# Small Side Chains and One Long Arginine: A Nanobody on a Helical Ryr-Domain Surface

The target is a Ryanodine receptor Ryr domain-containing protein; the chain shown may be one domain of it. The binder is a nanobody, a single antibody domain of 113 residues. Both chains are numbered sequentially from their first residue, so binder numbers do not follow an antibody scheme.

Target sequence: MPVDWVARICHEANRAVQALTNDPAPSPAWEDAPEWQRESAVAGVETARSGATPEQLHESWRAHKEADGWTYGDVKDADAKTHPCLVPYGELPAEQRAKDAIFHAIVRAVS

Starting binder sequence: EVQLVESGGGVVQPGGSLRLSCVASRITSGKYVMAWYRQTPGNQRDWLATISNIGYTVYADSVKGRFTVSRDNAKNTVYLQMNSLRPEDTALYYCRDLSHSYWGQGTLVTVSS

All structures here are computed models, and whether each mutation helps or hurts binding is likewise a computational prediction that no measurement has confirmed.

## The site

The modelled site is mostly helical. Target residues Glu39, Ala43, Glu46, Thr47 and Ser50 form one stretch, Gly51 and Ala52 lie in a loop, and Gln56, Leu57, Ser60, Trp61 and His64 continue the surface. It mixes acidic groups, small residues and an aromatic patch.

In the starting model, the binder's Val33 (CDR1) and Leu98 (CDR3) pack on Glu46, and Ser99 hydrogen-bonds to it. Framework residues Tyr37 and Trp47 meet the region around Ser50, as does Thr50 of CDR2. Further along CDR2, Tyr56, Thr57 and Val58 cover the stretch from Ala52 to His64.

Each trial below is compared with the parent, the best design so far.

## Trial 1: V33R

Val33 sits in CDR1 and packs on target Glu46. The mutation replaces this compact, nonpolar side chain with a long, positively charged one.

V33R is predicted to be unfavorable for binding, and the parent is unchanged. The model finds no dependable placement for Arg33, so its contacts cannot be read. Opposite charge to Glu46 is evidently not enough; the side chain's bulk may be the difficulty.

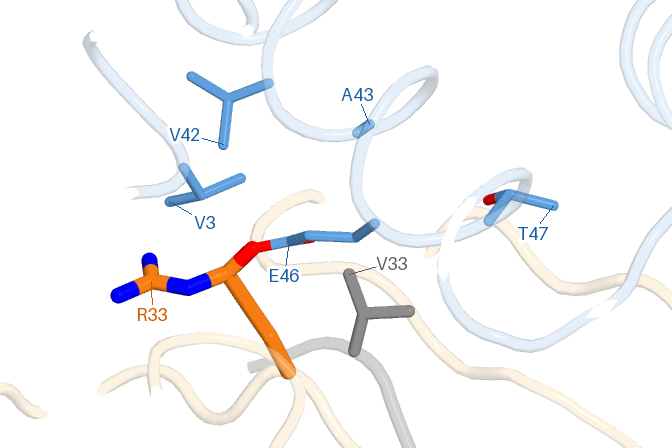
Close-up of V33R, with the old side chain in gray, the new one in orange and target residues, including Glu46 and Thr47, in blue. These views use one predicted model apiece and draw its polar contacts as dashes; some don't hold up in repeat predictions, and the text doesn't count them.

## Trial 2: V33S

The same position now receives serine, which is small and polar. The parent still has Val33 packed on Glu46.

I'd call V33S a predicted winner for binding the target, and it becomes the new parent. Ser33 keeps the packing on Glu46 and adds hydrogen bonds to it from both its side chain and its backbone. A small polar group probably suits this acidic neighbor better than valine does. Binder Asn53 also gains packing on Ala43, so the benefit may not be wholly local.

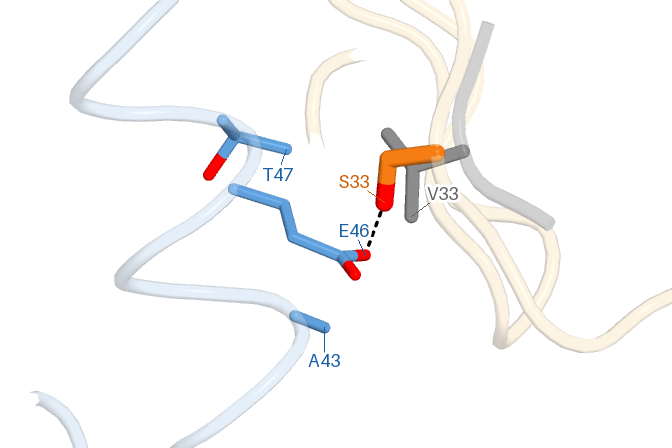
Close-up of V33S beside target residues Ala43, Glu46 and Thr47.

## Trial 3: T50Q

Thr50, in CDR2, packs on target Thr47 and hydrogen-bonds to Ser50. Glutamine keeps the polarity but is longer.

The T50Q variant should bind the target less tightly than the parent, which stays in place. No reliable position emerges for Gln50, so the loss cannot be traced to a particular contact. The extra length may be hard to accommodate.

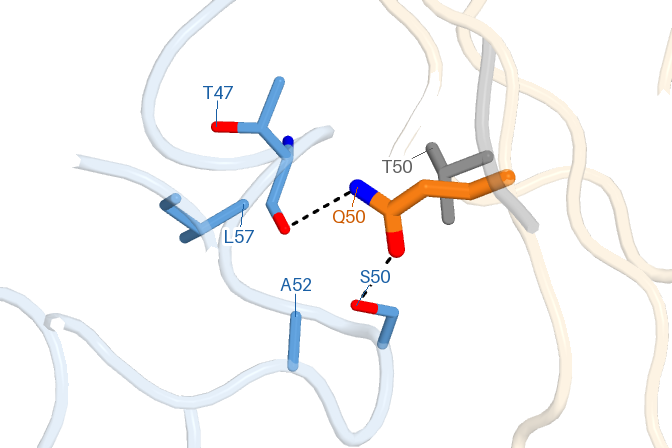
Close-up of T50Q near target residues Thr47, Ser50, Ala52 and Leu57.

## Trial 4: Y56L

Tyr56, in CDR2, packs on target Trp61 and His64. Leucine removes the aromatic ring and the hydroxyl while remaining hydrophobic.

Y56L is predicted to be neutral for binding, and the parent is kept. Leu56 still packs on His64 but no longer on Trp61. Hydrophobic cover may be sufficient here, though the contacts alone do not explain why losing Trp61 costs so little.

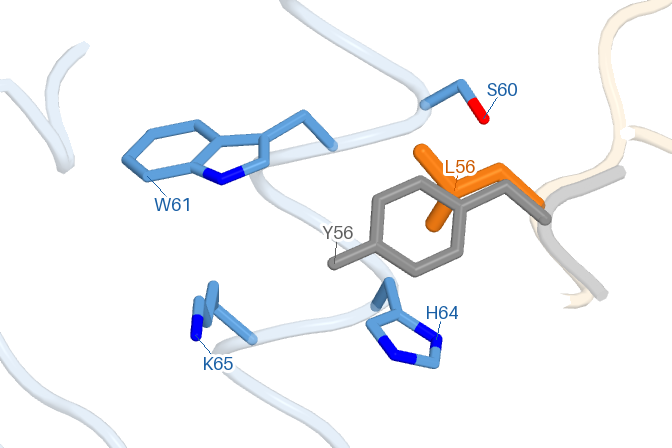
Close-up of Y56L with target residues Ser60, Trp61, His64 and Lys65.

## Trial 5: T57K

Thr57 meets the target through its backbone, which hydrogen-bonds to Ser60. Lysine brings a long, charged side chain to the same position.

I'd call T57K neutral for binding the target, as far as the prediction goes, and it is not carried forward. The backbone bond to Ser60 survives, which fits the small effect: the contact does not depend on the side chain. Elsewhere, Ser33 loses its backbone hydrogen bond to Glu46 but keeps the one from its side chain.

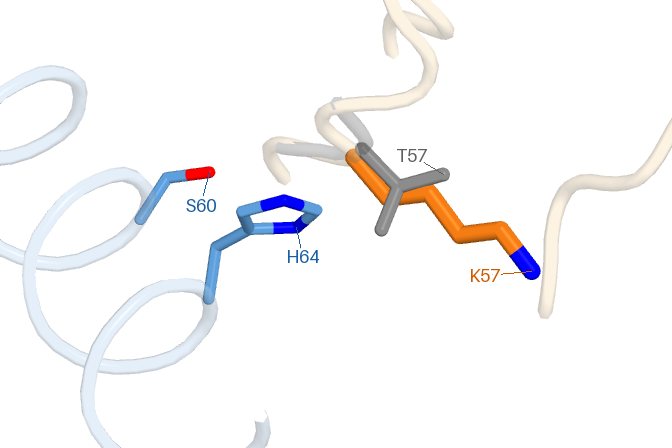
Close-up of T57K near target residues Ser60 and His64.

## Trial 6: G55Q

Gly55, in CDR2, comes only marginally near target His64. Glutamine gives this bare position a long polar side chain.

The G55Q variant should, by prediction, bind the target as well as the parent, which remains unchanged. Gln55 finds no lasting partner on the target. Ser99 gains packing on Glu46 while Asn53 loses its packing on Ala43. The new side chain is probably mostly exposed to solvent.

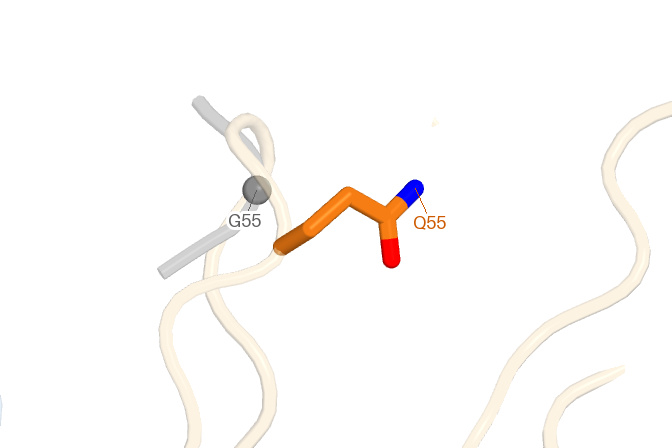
Close-up of G55Q, where no target residue lies close enough to be drawn.

## Trial 7: L98Y

Leu98, in CDR3, packs on target Glu46 and Ser50, and its backbone hydrogen-bonds to Arg49. Tyrosine is larger, aromatic and partly polar.

L98Y is predicted to be unfavorable for binding, so Leu98 stays. Tyr98 packs on Glu46, Arg49 and Ser50, yet the backbone bond to Arg49 is gone, and so is the neighboring Ser99 hydrogen bond to Glu46. Ser52 gains packing on Ala43. The larger ring may disturb its surroundings more than its own packing repays.

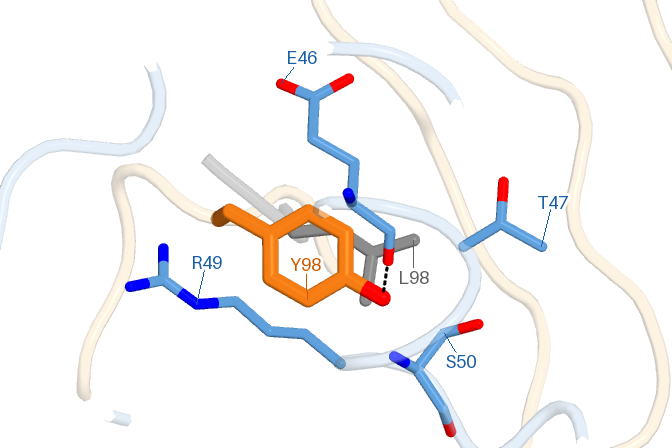
Close-up of L98Y against target residues Glu46, Thr47, Arg49 and Ser50.

## Trial 8: T50D

The parent's Thr50 still packs on Thr47 and hydrogen-bonds to Ser50. Aspartate is also fairly small, but it carries a negative charge.

I'd call T50D a predicted loser for binding the target, and the parent stands. The model offers no trustworthy placement for Asp50. Burying a charge without a positive partner is a plausible cost, but no contacts are available to test that idea.

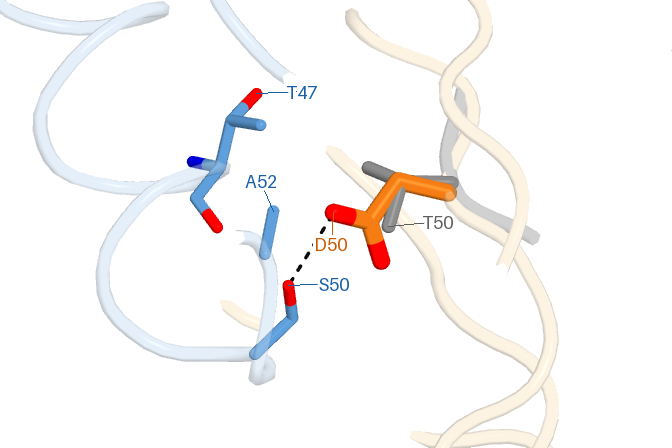
Close-up of T50D near target residues Thr47, Ser50 and Ala52.

## Trial 9: L98S

Leu98 again packs on Glu46 and Ser50, with its backbone bonded to Arg49. Serine removes most of the hydrophobic side chain.

The L98S variant should bind the target far less tightly than the parent, according to the prediction, and is set aside. Ser98 has no reliable modelled position. The large loss suggests that this part of CDR3 needs hydrophobic bulk.

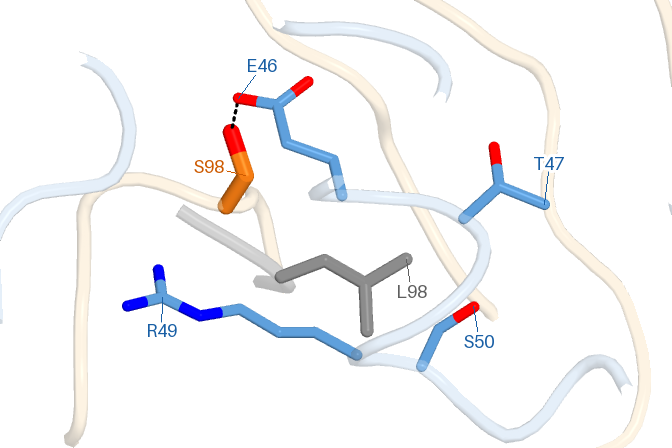
Close-up of L98S with target residues Glu46, Thr47, Arg49 and Ser50.

## Trial 10: N53R

Asn53, in CDR2, packs on target Ala43. Arginine extends the side chain and adds a positive charge.

N53R is predicted to be strongly favorable for binding, and it joins V33S in the new parent. Arg53 forms salt bridges with both Glu39 and Glu46 and packs on Val42 and Ala43. Its charge and reach likely explain much of the large gain, since asparagine offers neither.

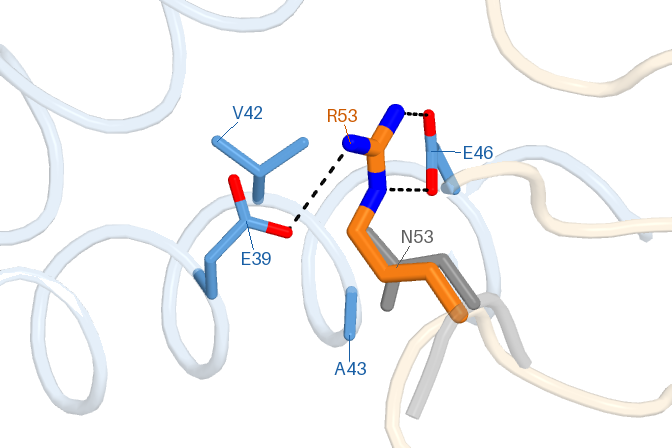
Close-up of N53R reaching target residues Glu39, Val42, Ala43 and Glu46.

## Trial 11: S33D

Ser33 packs on and hydrogen-bonds to target Glu46. Aspartate is only a little larger but is negatively charged.

I'd call S33D a heavy loser for binding the target in this prediction, and Ser33 is retained. No dependable placement is found for Asp33. Repulsion between two negative side chains, Asp33 and Glu46, is the likeliest reason.

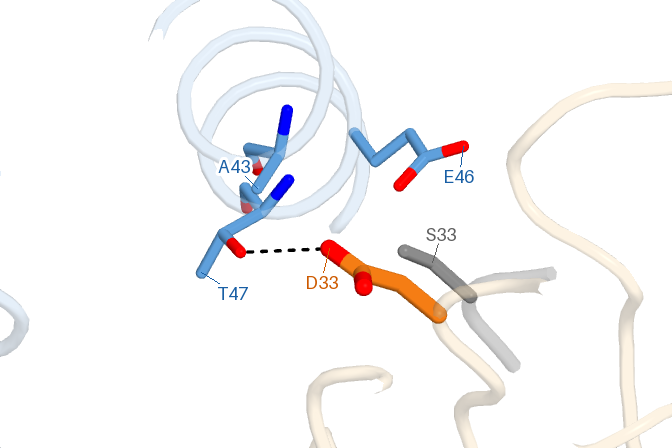
Close-up of S33D facing target residues Ala43, Glu46 and Thr47.

## Trial 12: L98V

Leu98 still packs on Glu46 and Ser50 and makes its backbone bond to Arg49. Valine stays hydrophobic but is shorter.

The L98V variant should bind the target more tightly than the parent, by prediction, and is carried forward with V33S and N53R. Val98 packs on Glu46, Arg49 and Ser50, although the backbone bond to Arg49 disappears. Elsewhere Thr50 packs on Ser50, Val58 packs on Thr47, and Asp61 hydrogen-bonds to Gln56. The shorter side chain may let neighboring residues settle more closely.

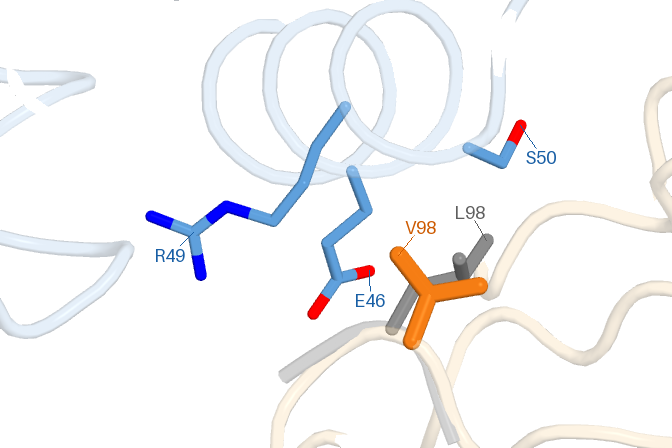
Close-up of L98V packed against target residues Glu46, Arg49 and Ser50.

## Trial 13: A35L

Ala35, in CDR1, makes only slight contact with target Ser50. Leucine adds considerable hydrophobic bulk.

A35L is predicted to be strongly unfavorable for binding, and the parent keeps Ala35. Leu35 packs on Glu46, but the whole binder shifts. Ser33 exchanges its Glu46 contacts for hydrogen bonds to Glu39, and Tyr37 now bonds to the side chain of Ser50 rather than its backbone. The added bulk probably forces this rearrangement.

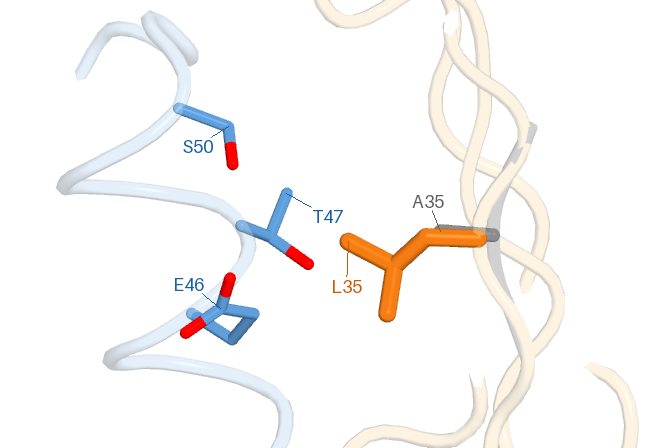
Close-up of A35L near target residues Glu46, Thr47 and Ser50, with the old binder laid onto the new pose.

## Trial 14: R53N

Arg53 bridges target Glu39 and Glu46 and packs on Val42 and Ala43. This mutation restores the original asparagine, now alongside Ser33 and Val98.

I'd call R53N a predicted loser for binding the target, so Arg53 stays. Asn53 hydrogen-bonds to the backbones of Glu39 and Ala43 and packs on Ala43. Lys31 gains a salt bridge with Glu39, and Ser52 packs on Ala43. These contacts apparently do not make up for losing arginine's two charge pairings.

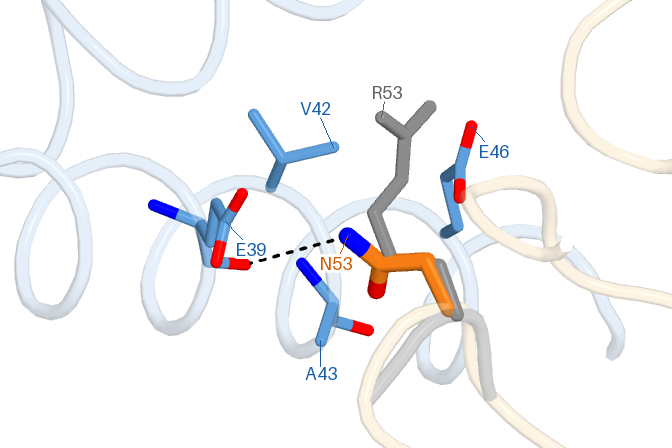
Close-up of R53N beside target residues Glu39, Val42, Ala43 and Glu46.

## Trial 15: S99H

Ser99, in CDR3, hydrogen-bonds to target Glu46. Histidine is larger and aromatic but can still hydrogen-bond.

The S99H variant should bind the target as well as the parent, on this prediction, and is not adopted. His99 keeps the bond to Glu46, packs on Val3 and Glu46, and gains a backbone bond to Arg49. Why these additions bring no clear benefit is not evident from the contacts.

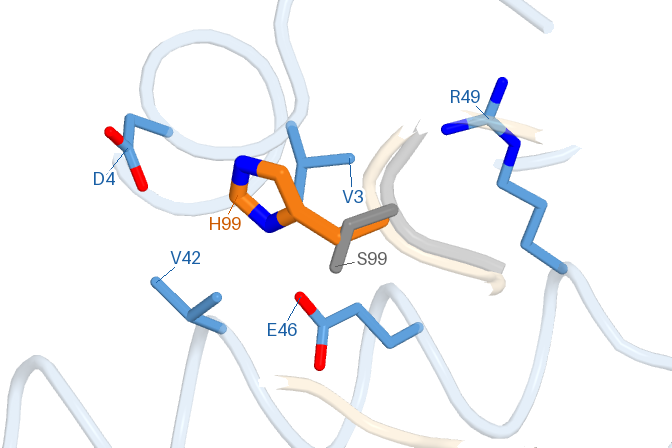
Close-up of S99H among target residues Val3, Asp4, Val42, Glu46 and Arg49.

## Trial 16: R96Y

Arg96, in CDR3, lies at the margin of target Arg49 and Ser50. Tyrosine exchanges its charge for an aromatic ring.

R96Y is predicted to be neutral for binding, leaving the parent as it is. Tyr96 makes no stable contact with the target, and Thr50 loses its packing on Ser50. The small effect fits a side chain that contributes little in either form.

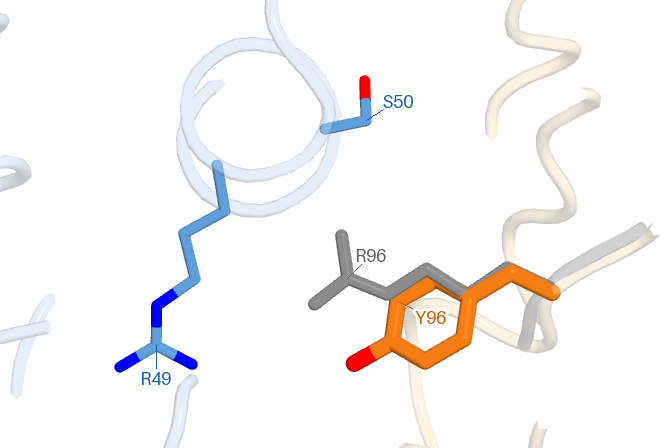
Close-up of R96Y near target residues Arg49 and Ser50.

## Trial 17: I54L

Ile54, in CDR2, packs on target Glu39, Ser40 and Ala43. Leucine has the same size and hydrophobicity, with a different branching pattern.

I'd call I54L neutral for binding the target, again as a prediction, and Ile54 is kept. Leu54 packs on the same three residues, so similar bulk appears to do a similar job.

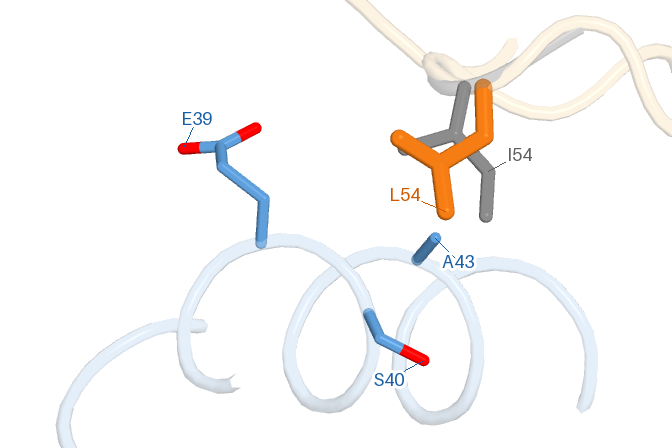
Close-up of I54L over target residues Glu39, Ser40 and Ala43.

## Trial 18: V58H

Val58, in CDR2, packs on target Thr47, Gln56 and Ser60. Histidine is bulkier and more polar.

The V58H variant should bind the target less tightly than the parent, by prediction, and Val58 remains. His58 packs on Thr47, Leu57 and Ser60. The Asp61 hydrogen bond to Gln56 is lost, while the backbone of Tyr59 gains one to the same residue. A compact hydrophobic side chain may simply fit better here.

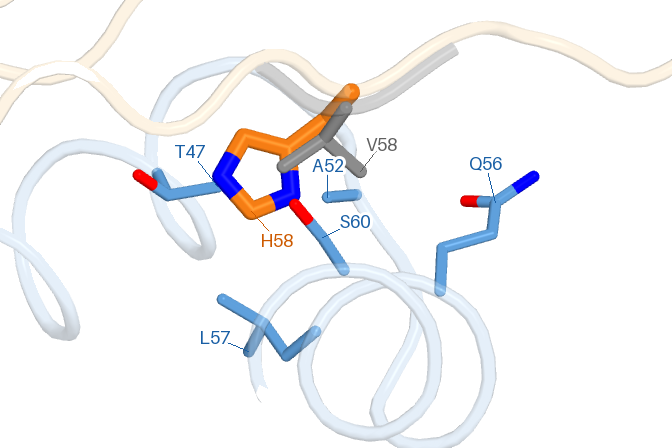
Close-up of V58H with target residues Thr47, Ala52, Gln56, Leu57 and Ser60.

## Trial 19: I54K

Ile54 still packs on Glu39, Ser40 and Ala43. Lysine introduces a positive charge on a long, flexible chain.

I54K is predicted to be unfavorable for binding, and the parent is retained. Lys54 packs only on Ala43 and forms no salt bridge with Glu39. Val98 and Ser99 gain backbone bonds to Arg49, but Trp47 loses its hydrogen bond to Ser50, Tyr56 its packing on Trp61, and Asp61 its bond to Gln56. Losing hydrophobic contact is a likely part of the cost.

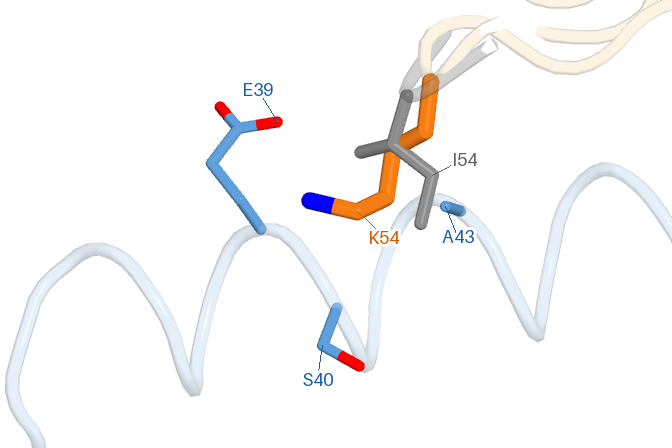
Close-up of I54K near target residues Glu39, Ser40 and Ala43.

## The best design

The overall best design carries V33S, N53R and L98V, and is predicted to bind far more tightly than the starting binder.

Final binder sequence: EVQLVESGGGVVQPGGSLRLSCVASRITSGKYSMAWYRQTPGNQRDWLATISRIGYTVYADSVKGRFTVSRDNAKNTVYLQMNSLRPEDTALYYCRDVSHSYWGQGTLVTVSS

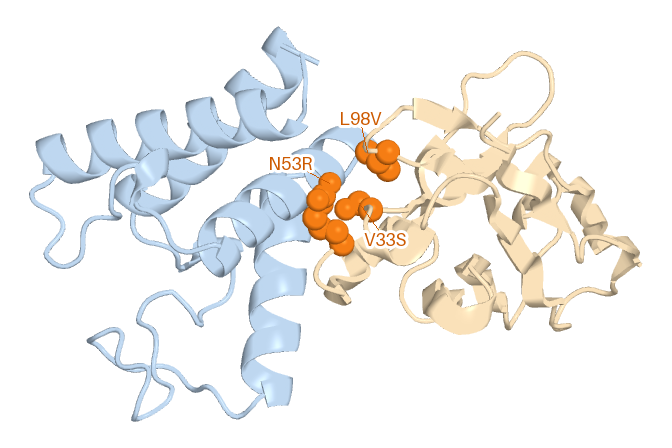
The whole final complex, with the target in pale blue, the binder in pale orange and the side chains that differ from the start as orange spheres.

## What this target wants from a binder

The predictions favor matching each side chain to its immediate surroundings. Binder position 53 wants length and positive charge: arginine pairs with target Glu39 and Glu46, and asparagine is predicted to be weaker in both backgrounds tested. Position 33 favors small, neutral serine beside Glu46. Aspartate fails badly there, and arginine fails too, so positive charge is useful only where it can be accommodated.

Position 98 favors a modest hydrophobic side chain. Valine is predicted to be better than leucine, tyrosine worse and serine far worse. Position 54 also favors hydrophobic bulk, with isoleucine and leucine equivalent and lysine worse. Valine at 58 is preferred to histidine, the only alternative tried.

Small residues are best kept at positions 35 and 50. Leucine at 35 displaces the binder, and neither glutamine nor aspartate is a good substitute for threonine at 50. Positions 55, 56, 57, 96 and 99 look more tolerant, but only one replacement was tried at each. Tolerance there does not mean that any residue will do.

The broader lesson is that more contacts need not mean stronger predicted binding. What the predictions favor is a well-placed charge pair, compact hydrophobic packing and undisturbed neighbors.